# Minibinder design against Gar1

The target was the H/ACA RNA-protein complex protein Gar1 from Thermoprotei.

Target sequence: MRPIGKVRLFTRNKNLLVEAGEVPEIGEKVYDEKMAVVGYVYDVIGPVSAPFVLVKVDESRWKPEAFIGKILYWKGSPRRNGKKKRGVKTHVGR

Starting minibinder: PSFFEYDFRGLIYYYLVLKKLIKKNPSEEIRREYRRVKEKYEDLEEVMPEEVKRLVEEIERLQ

In silico complex, binder last:
Amino acid sequence: MRPIGKVRLFTRNKNLLVEAGEVPEIGEKVYDEKMAVVGYVYDVIGPVSAPFVLVKVDESRWKPEAFIGKILYWKGSPRRNGKKKRGVKTHVGR
Amino acid sequence: PSFFEYDFRGLIYYYLVLKKLIKKNPSEEIRREYRRVKEKYEDLEEVMPEEVKRLVEEIERLQ
């Protein structure tokens, strides 16, 4: 588990606004400190030097406001080789 | 100072342009784009420095 950052607030558009030290890809699952799924990365906004990650929360399971001040986590994606030898051209089923 | 440190000025101007366009031409494509961009802008506004907020409000008044 890798930390994304601290939740600063819950927005009126129903996003947790996370002060990100590390920015997951959009769509990545987001976890709490106990490795329970909280939701997913919805978007990234703000300056390049100080990004904010927007997280959509599964409100059927969670009260989003309870996360304010807490750290959220992601699993980290397996690193792909930067030479583009994978992705669209080398695997079956991708 | 802090206004010029933000690389999101394009989002602000794009939102303001869409706000004008939707009043003139409320096609489904423009409405969809406006809603998408409006949500991004609103969440950015939550962390926007006050001086930047005032500047945006002034720009809107002059339009």

All structures and outcomes here are computed predictions, plausible but not checked by experiment.

## The binder's helices and the target's loops

Round 1 combined Y6F, E42Y and D43N, and this variant was predicted to be a far weaker binder than the starting design. Binder E42 had formed a salt bridge with target R12, while binder D43 hydrogen-bonded to target T11, N13 and N15. Binder Y6 had no consistent contact. The variant could not be placed reliably. Removing both carboxylates from this polar patch was a plausible cause, though no single change could be blamed.

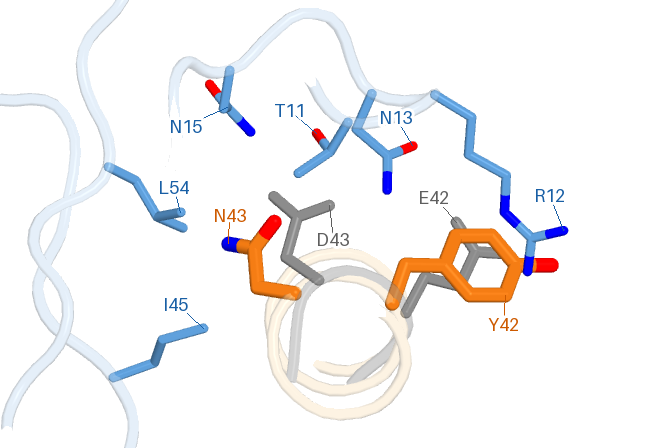
D43N and E42Y overlaid on the starting pose near target T11, R12, N13 and N15, with old side chains gray, new ones orange and target residues blue. In every panel, a dashed line is a polar contact in that particular model; the discussion ignores those that don't recur across predictions.

In round 2, F8L and R31K enhanced predicted affinity, and the variant became the parent for the next round. In helix 1, binder F8 had rested against target G46 and P47, whereas leucine touched only P47. Binder position 31, in helix 2, stayed out of the interface, and binder V47 lost contact with target R8. These contacts did not explain the gain.

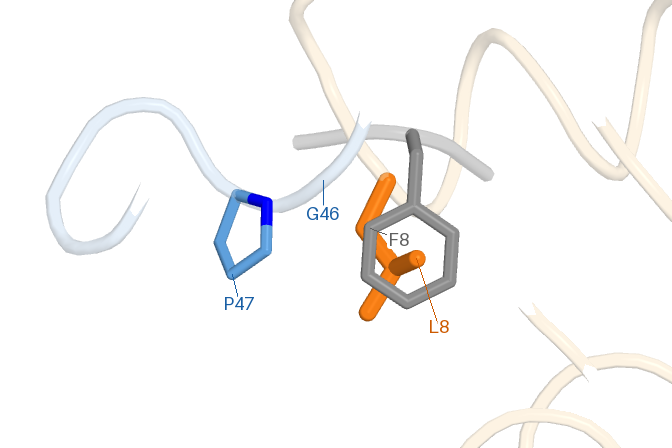
F8L beside target G46 and P47.

After S2P, F4Y and L8T in round 3, the modelled binder held the target more tightly than the parent did, and all three changes were kept. Binder T8 traded packing against target P47 for a hydrogen bond to the backbone of target G46, whose lack of a side chain leaves room for a small polar partner. Binder positions 2 and 4, in the N-terminal loop, made no lasting contact, though they may have influenced its shape.

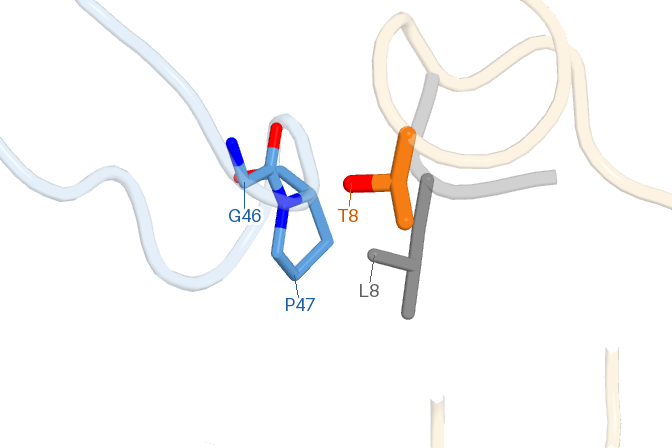
L8T beside target G46 and P47.

Round 4 tried T8F, I12V and E50G, and the predicted result was a large loss of binding. Binder F8 lay against target P47, giving up the hydrogen bond to G46. Binder E46 and V47 also lost hydrogen bonds to target R12 and R8, respectively. Binder positions 12 and 50 did not engage the target, although glycine at 50 could have destabilized helix 3.

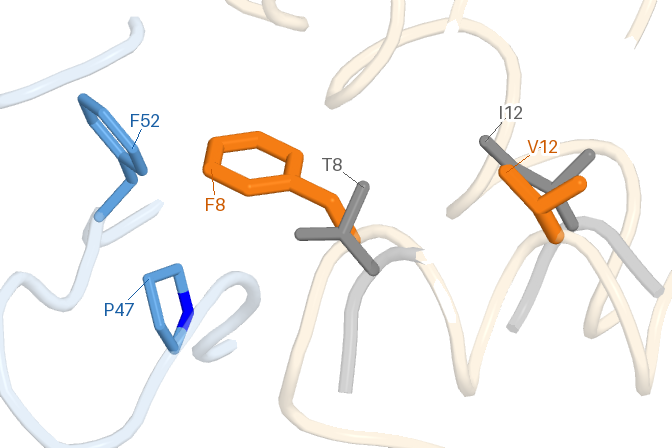
T8F and I12V near target P47 and F52, with the old binder overlaid on the new pose.

With E5F and T8F in round 5, engagement was expected to be severely impaired. Binder F8 again exchanged the hydrogen bond for contact with target P47, and F5, in the binder's N-terminal loop, found no stable partner. The binder shifted, losing the same hydrogen bonds to target R12 and R8, along with the contact between binder M48 and target P47.

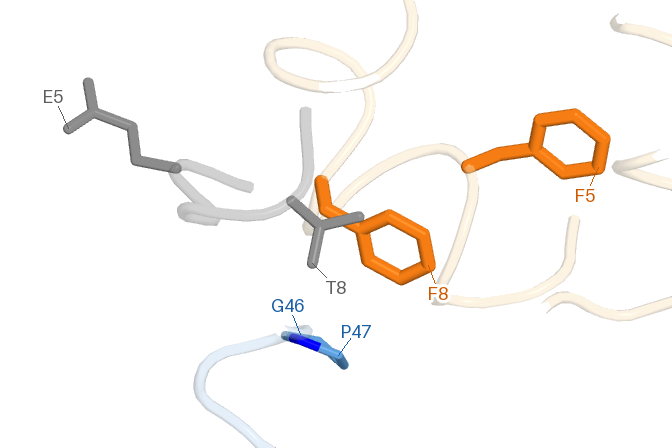
T8F and E5F with target G46 and P47.

Round 6 combined E5F, T8F and I12V, giving a variant predicted to be a far stronger binder, which became the parent. Binder F8 again met target P47, but now the pose shifted so that the N-terminal loop joined the interface. Binder F5 packed against target G46 and P47 and made backbone-to-backbone hydrogen bonds with G46 and V48. Binder F3 paired with the backbone of target V44, much as an added strand extends a sheet. This apparently outweighed some lost helix 2 contacts.

Only I12V separated this variant from round 5, so it mattered here despite not contacting the target. Perhaps the smaller side chain let the binder settle differently. It had brought no such result in round 4, without F5 and alongside E50G.

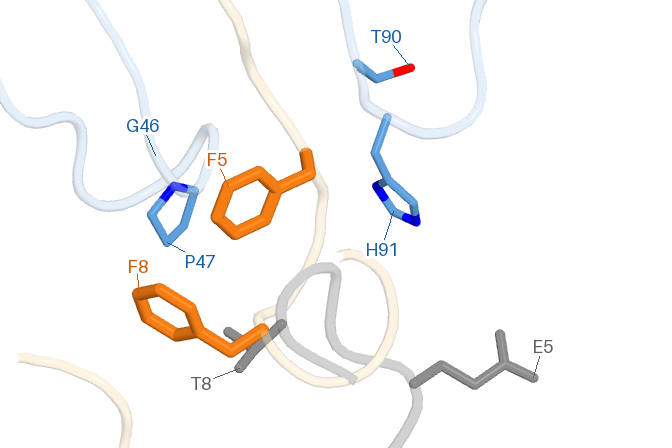
E5F and T8F near target G46 and P47, with the old binder overlaid on the new pose.

## The target's D43–V48 stretch and the neighbouring face

In round 7, F3Q, F5I and D43S sharply reduced computed affinity. Binder F3 and F5 had covered target I45, G46 and P47, and binder D43 had bonded to target T11, N13 and N15. No dependable binding geometry emerged. Serine was probably too short to replace that network, but losing the aromatic rings could have mattered as much.

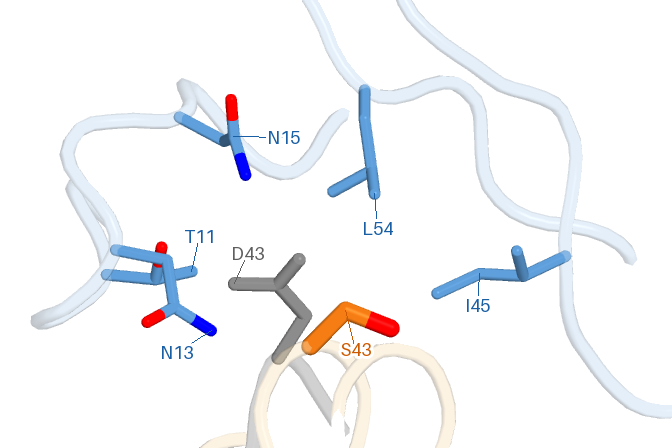
D43S overlaid on the parent's pose near target T11, N13 and N15.

After K40A alone in round 8, the binder was predicted to grip more tightly than the parent, and the change was carried forward. In helix 2, binder K40 had formed a salt bridge with target D43 and leaned on target I45. Alanine kept the I45 contact while binder R36 took over the salt bridge. Binder P2 also reached target I26, though binder F3 left I45. A small, helix-favoring residue seemed sufficient here when a neighbour could supply the charge.

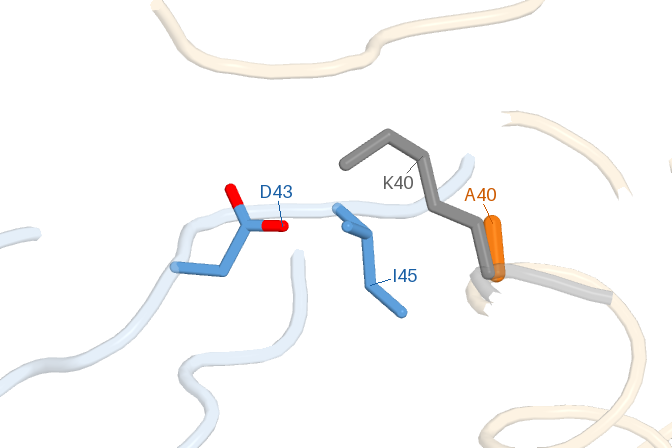
K40A beside target D43 and I45.

Round 9 introduced F5M, and the modelled result was a loss of binding. Methionine retained the backbone bonds to target G46 and V48 and the packing against G46 and P47. Farther away, binder R36 lost its salt bridge and binder E39 let go of target Y42. A flat ring may have seated better on the glycine-proline surface than a flexible chain.

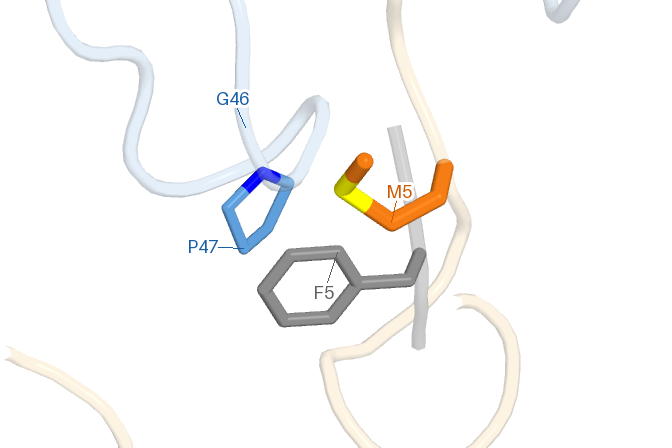
F5M beside target G46 and P47.

With F8M, E42D and E46R in round 10, engagement was predicted to be badly impaired. In the parent, binder F8 touched target P47, binder E42 paired with target R12, and binder E46 lay against target L9. The variant had no trustworthy pose. Shortening the acid and adding positive charge near target R12 could both have hurt, as could removing the ring.

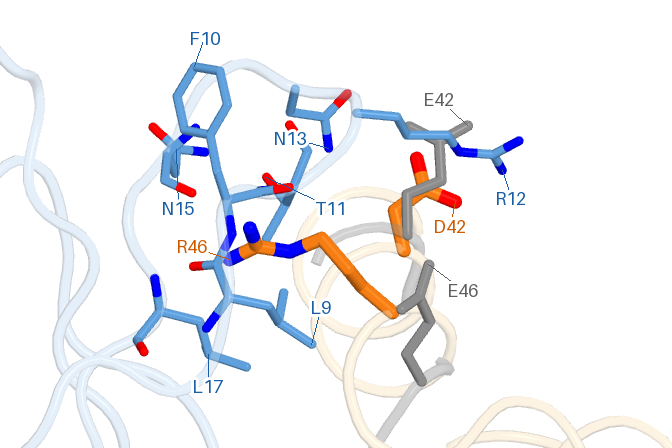
E42D and E46R overlaid on the parent's pose near target L9, T11, R12 and N13.

Round 11's variant, carrying L11I and L44I, was computed to be a much weaker binder. Binder L44 had nestled against target I45 and F52, while binder L11 had no persistent contact, and the variant's placement was uncertain. Isoleucine branches closer to the backbone than leucine, so these conservative-looking changes may have disturbed the hydrophobic fit or the binder's own helices.

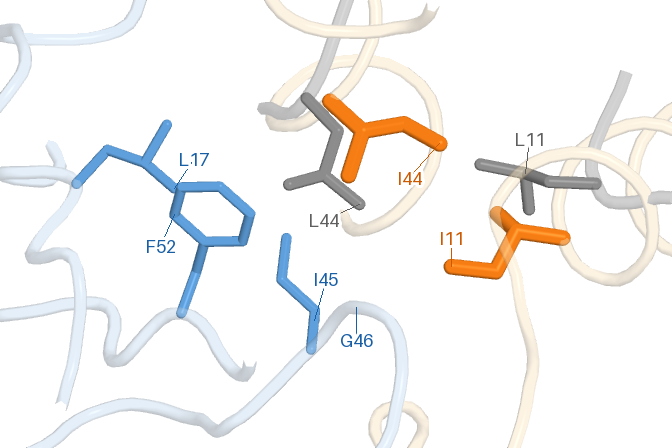
L44I and L11I with target L17, I45 and F52.

In round 12, D43I and E45S greatly reduced predicted affinity. Binder I43 made nonpolar contact with target T11, L17, I45 and L54 but could not reproduce aspartate's hydrogen bonds. Binder S45 lost glutamate's salt bridge to target R12. The pose moved, and binder F3 came unpaired from the target backbone. Hydrophobic packing appeared to be poor compensation for these polar interactions.

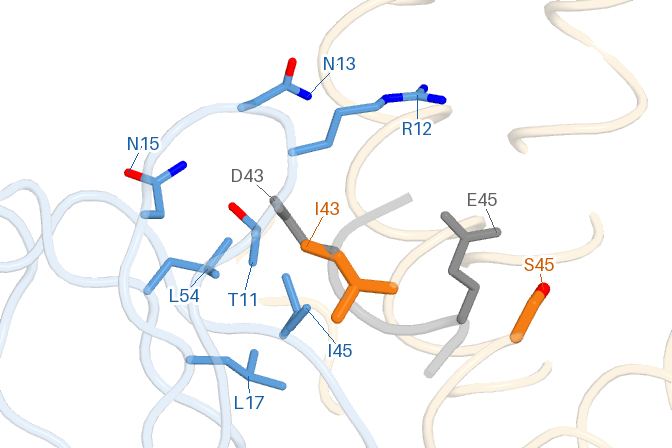
D43I and E45S near target T11, R12, N13, N15 and L54.

## The binder's N-terminal loop and helix 2

After F5E in round 13, the binder was predicted to hold on far more loosely than the parent. Restoring the original glutamate removed this position's packing and backbone bonds along target G46 to V48. The pose shifted, and binder P2 and F3 lost their hold on target V44. This single change suggested that the loop's backbone pairing depended on a suitable side chain at binder position 5.

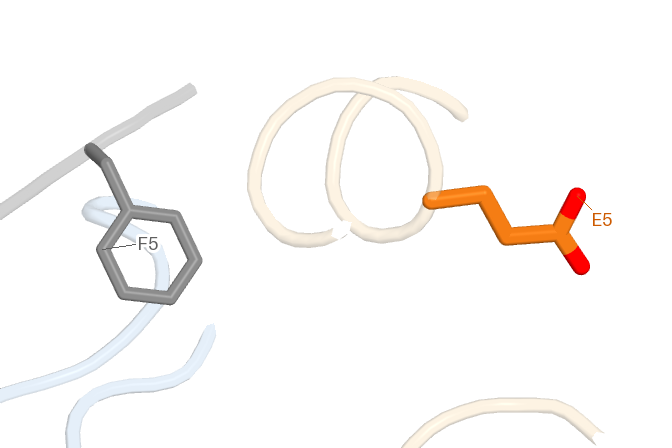
F5E, with the old binder overlaid on the new pose and no target residue near enough to draw.

Round 14 made the change Y4Q, and the computed result was a large loss of binding. Binder Y4 had spanned target V44 and V48. Glutamine kept contact with V48 and hydrogen-bonded to the backbone of target P47, but no longer reached V44, and binder P2 left target I26. The ring's broad cover of the valines was probably worth more than the new bond.

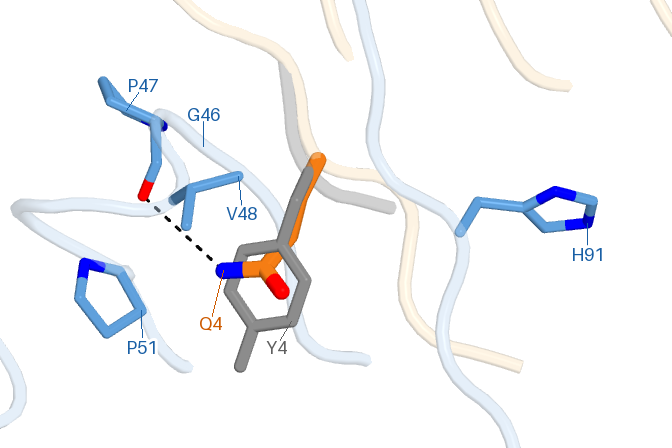
Y4Q near target P47, V48 and P51, with the old binder overlaid on the new pose.

With D43L in round 15, engagement was expected to be impaired. Binder L43 sat against target T11, N13 and I45 without aspartate's hydrogen bonds. Binder L44 and V47 gained some packing, but binder R36 lost its salt bridge. With this position changed alone, the result suggested that the target's threonine and asparagine patch preferred a hydrogen-bond acceptor to a similarly sized hydrocarbon.

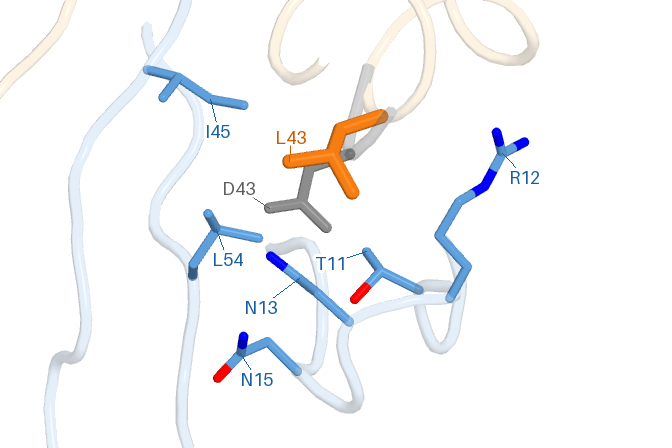
D43L among target T11, N13, N15 and I45.

Round 16 combined F5E, L44I and E45K, a variant predicted to be a far weaker binder. No reliable complex emerged. The changes removed the binder's ring from target G46 and P47, reshaped its contact with target I45 and F52, and reversed the charge facing target R12. F5E had been very damaging alone, so little could be concluded about the other two.

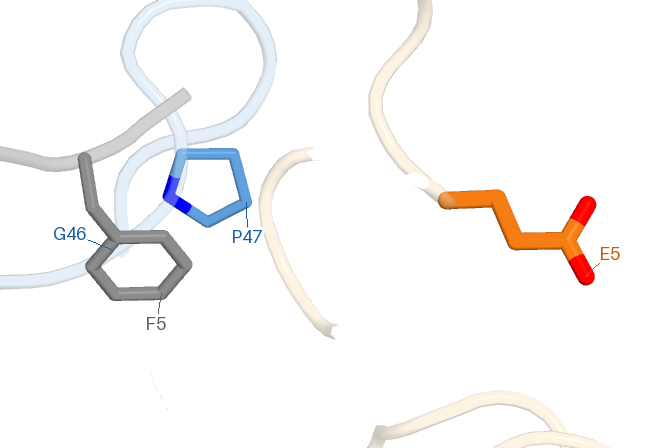
F5E overlaid on the parent's pose beside target G46 and P47.

In round 17, P2N and F5G strongly reduced modelled affinity. Binder N2 hydrogen-bonded to target D43 instead of packing against target I26 and V44 as proline had. Binder G5 kept the backbone bond to target G46 but lost the V48 bond and the packing, and binder F3 separated from target V44. Both changes probably made the loop more flexible while removing nonpolar surface.

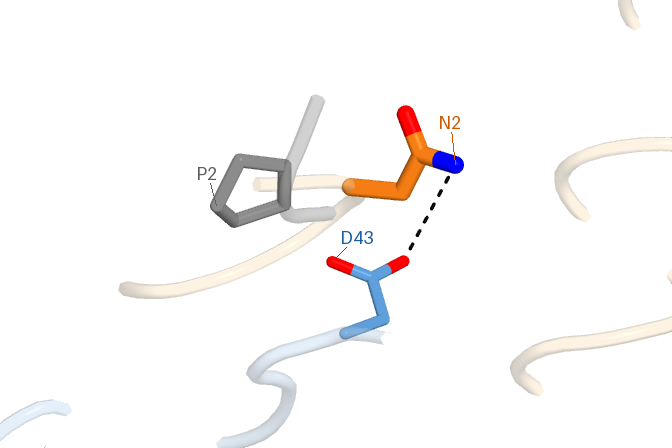
P2N beside target D43, with the old binder overlaid on the new pose.

Round 18 tried P1F, P2R and E39L, and the predicted result was a large loss of binding. Binder F1 settled against target I26, which P1 had only grazed, but binder R2 exchanged proline's packing for a backbone hydrogen bond to target D43. Binder L39 kept its backbone bond to target N13 while losing target Y42, and binder R36 lost its salt bridge. The individual costs could not be separated.

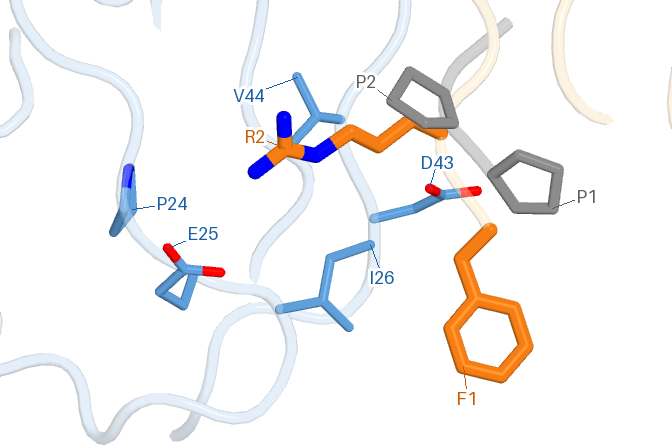
P2R and P1F near target I26, D43 and V44.

## The whole interface

The best design came from round 8 and was predicted to bind far better than the start, with a confidently modelled interface. It carried S2P, F4Y, E5F, I12V, R31K and K40A, with binder position 8 back at phenylalanine.

Final sequence: PPFYFYDFRGLVYYYLVLKKLIKKNPSEEIKREYRRVKEAYEDLEEVMPEEVKRLVEEIERLQ

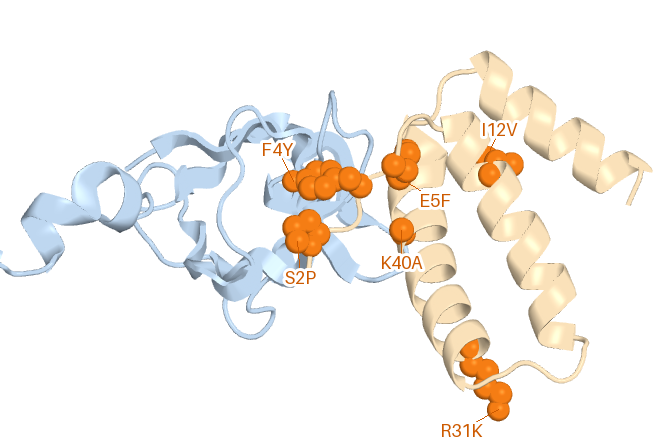
The final complex, with the target pale blue, the binder pale orange and side chains that differ from the start as orange spheres.

The predictions favored a binder whose N-terminal backbone paired with target V44, G46 and V48, supported by aromatic side chains. Single changes backed binder Y4 over the target valines and binder F5 against target G46 and P47. Binder V12 helped indirectly in that setting, while the evidence for binder P2 and F8 came only from combinations.

On helix 2, they favored binder D43 for hydrogen bonding to target T11, N13 and N15, and a small binder A40 against target I45, with binder R36 serving target D43. Less directly, they supported acidic binder E42 and E45 beside target R12, and binder L44 against target I45 and F52. The changes to avoid were replacing the rings at binder positions 4 and 5, making binder position 43 hydrophobic and, more tentatively, loosening the N-terminal loop or placing positive charge near target R12.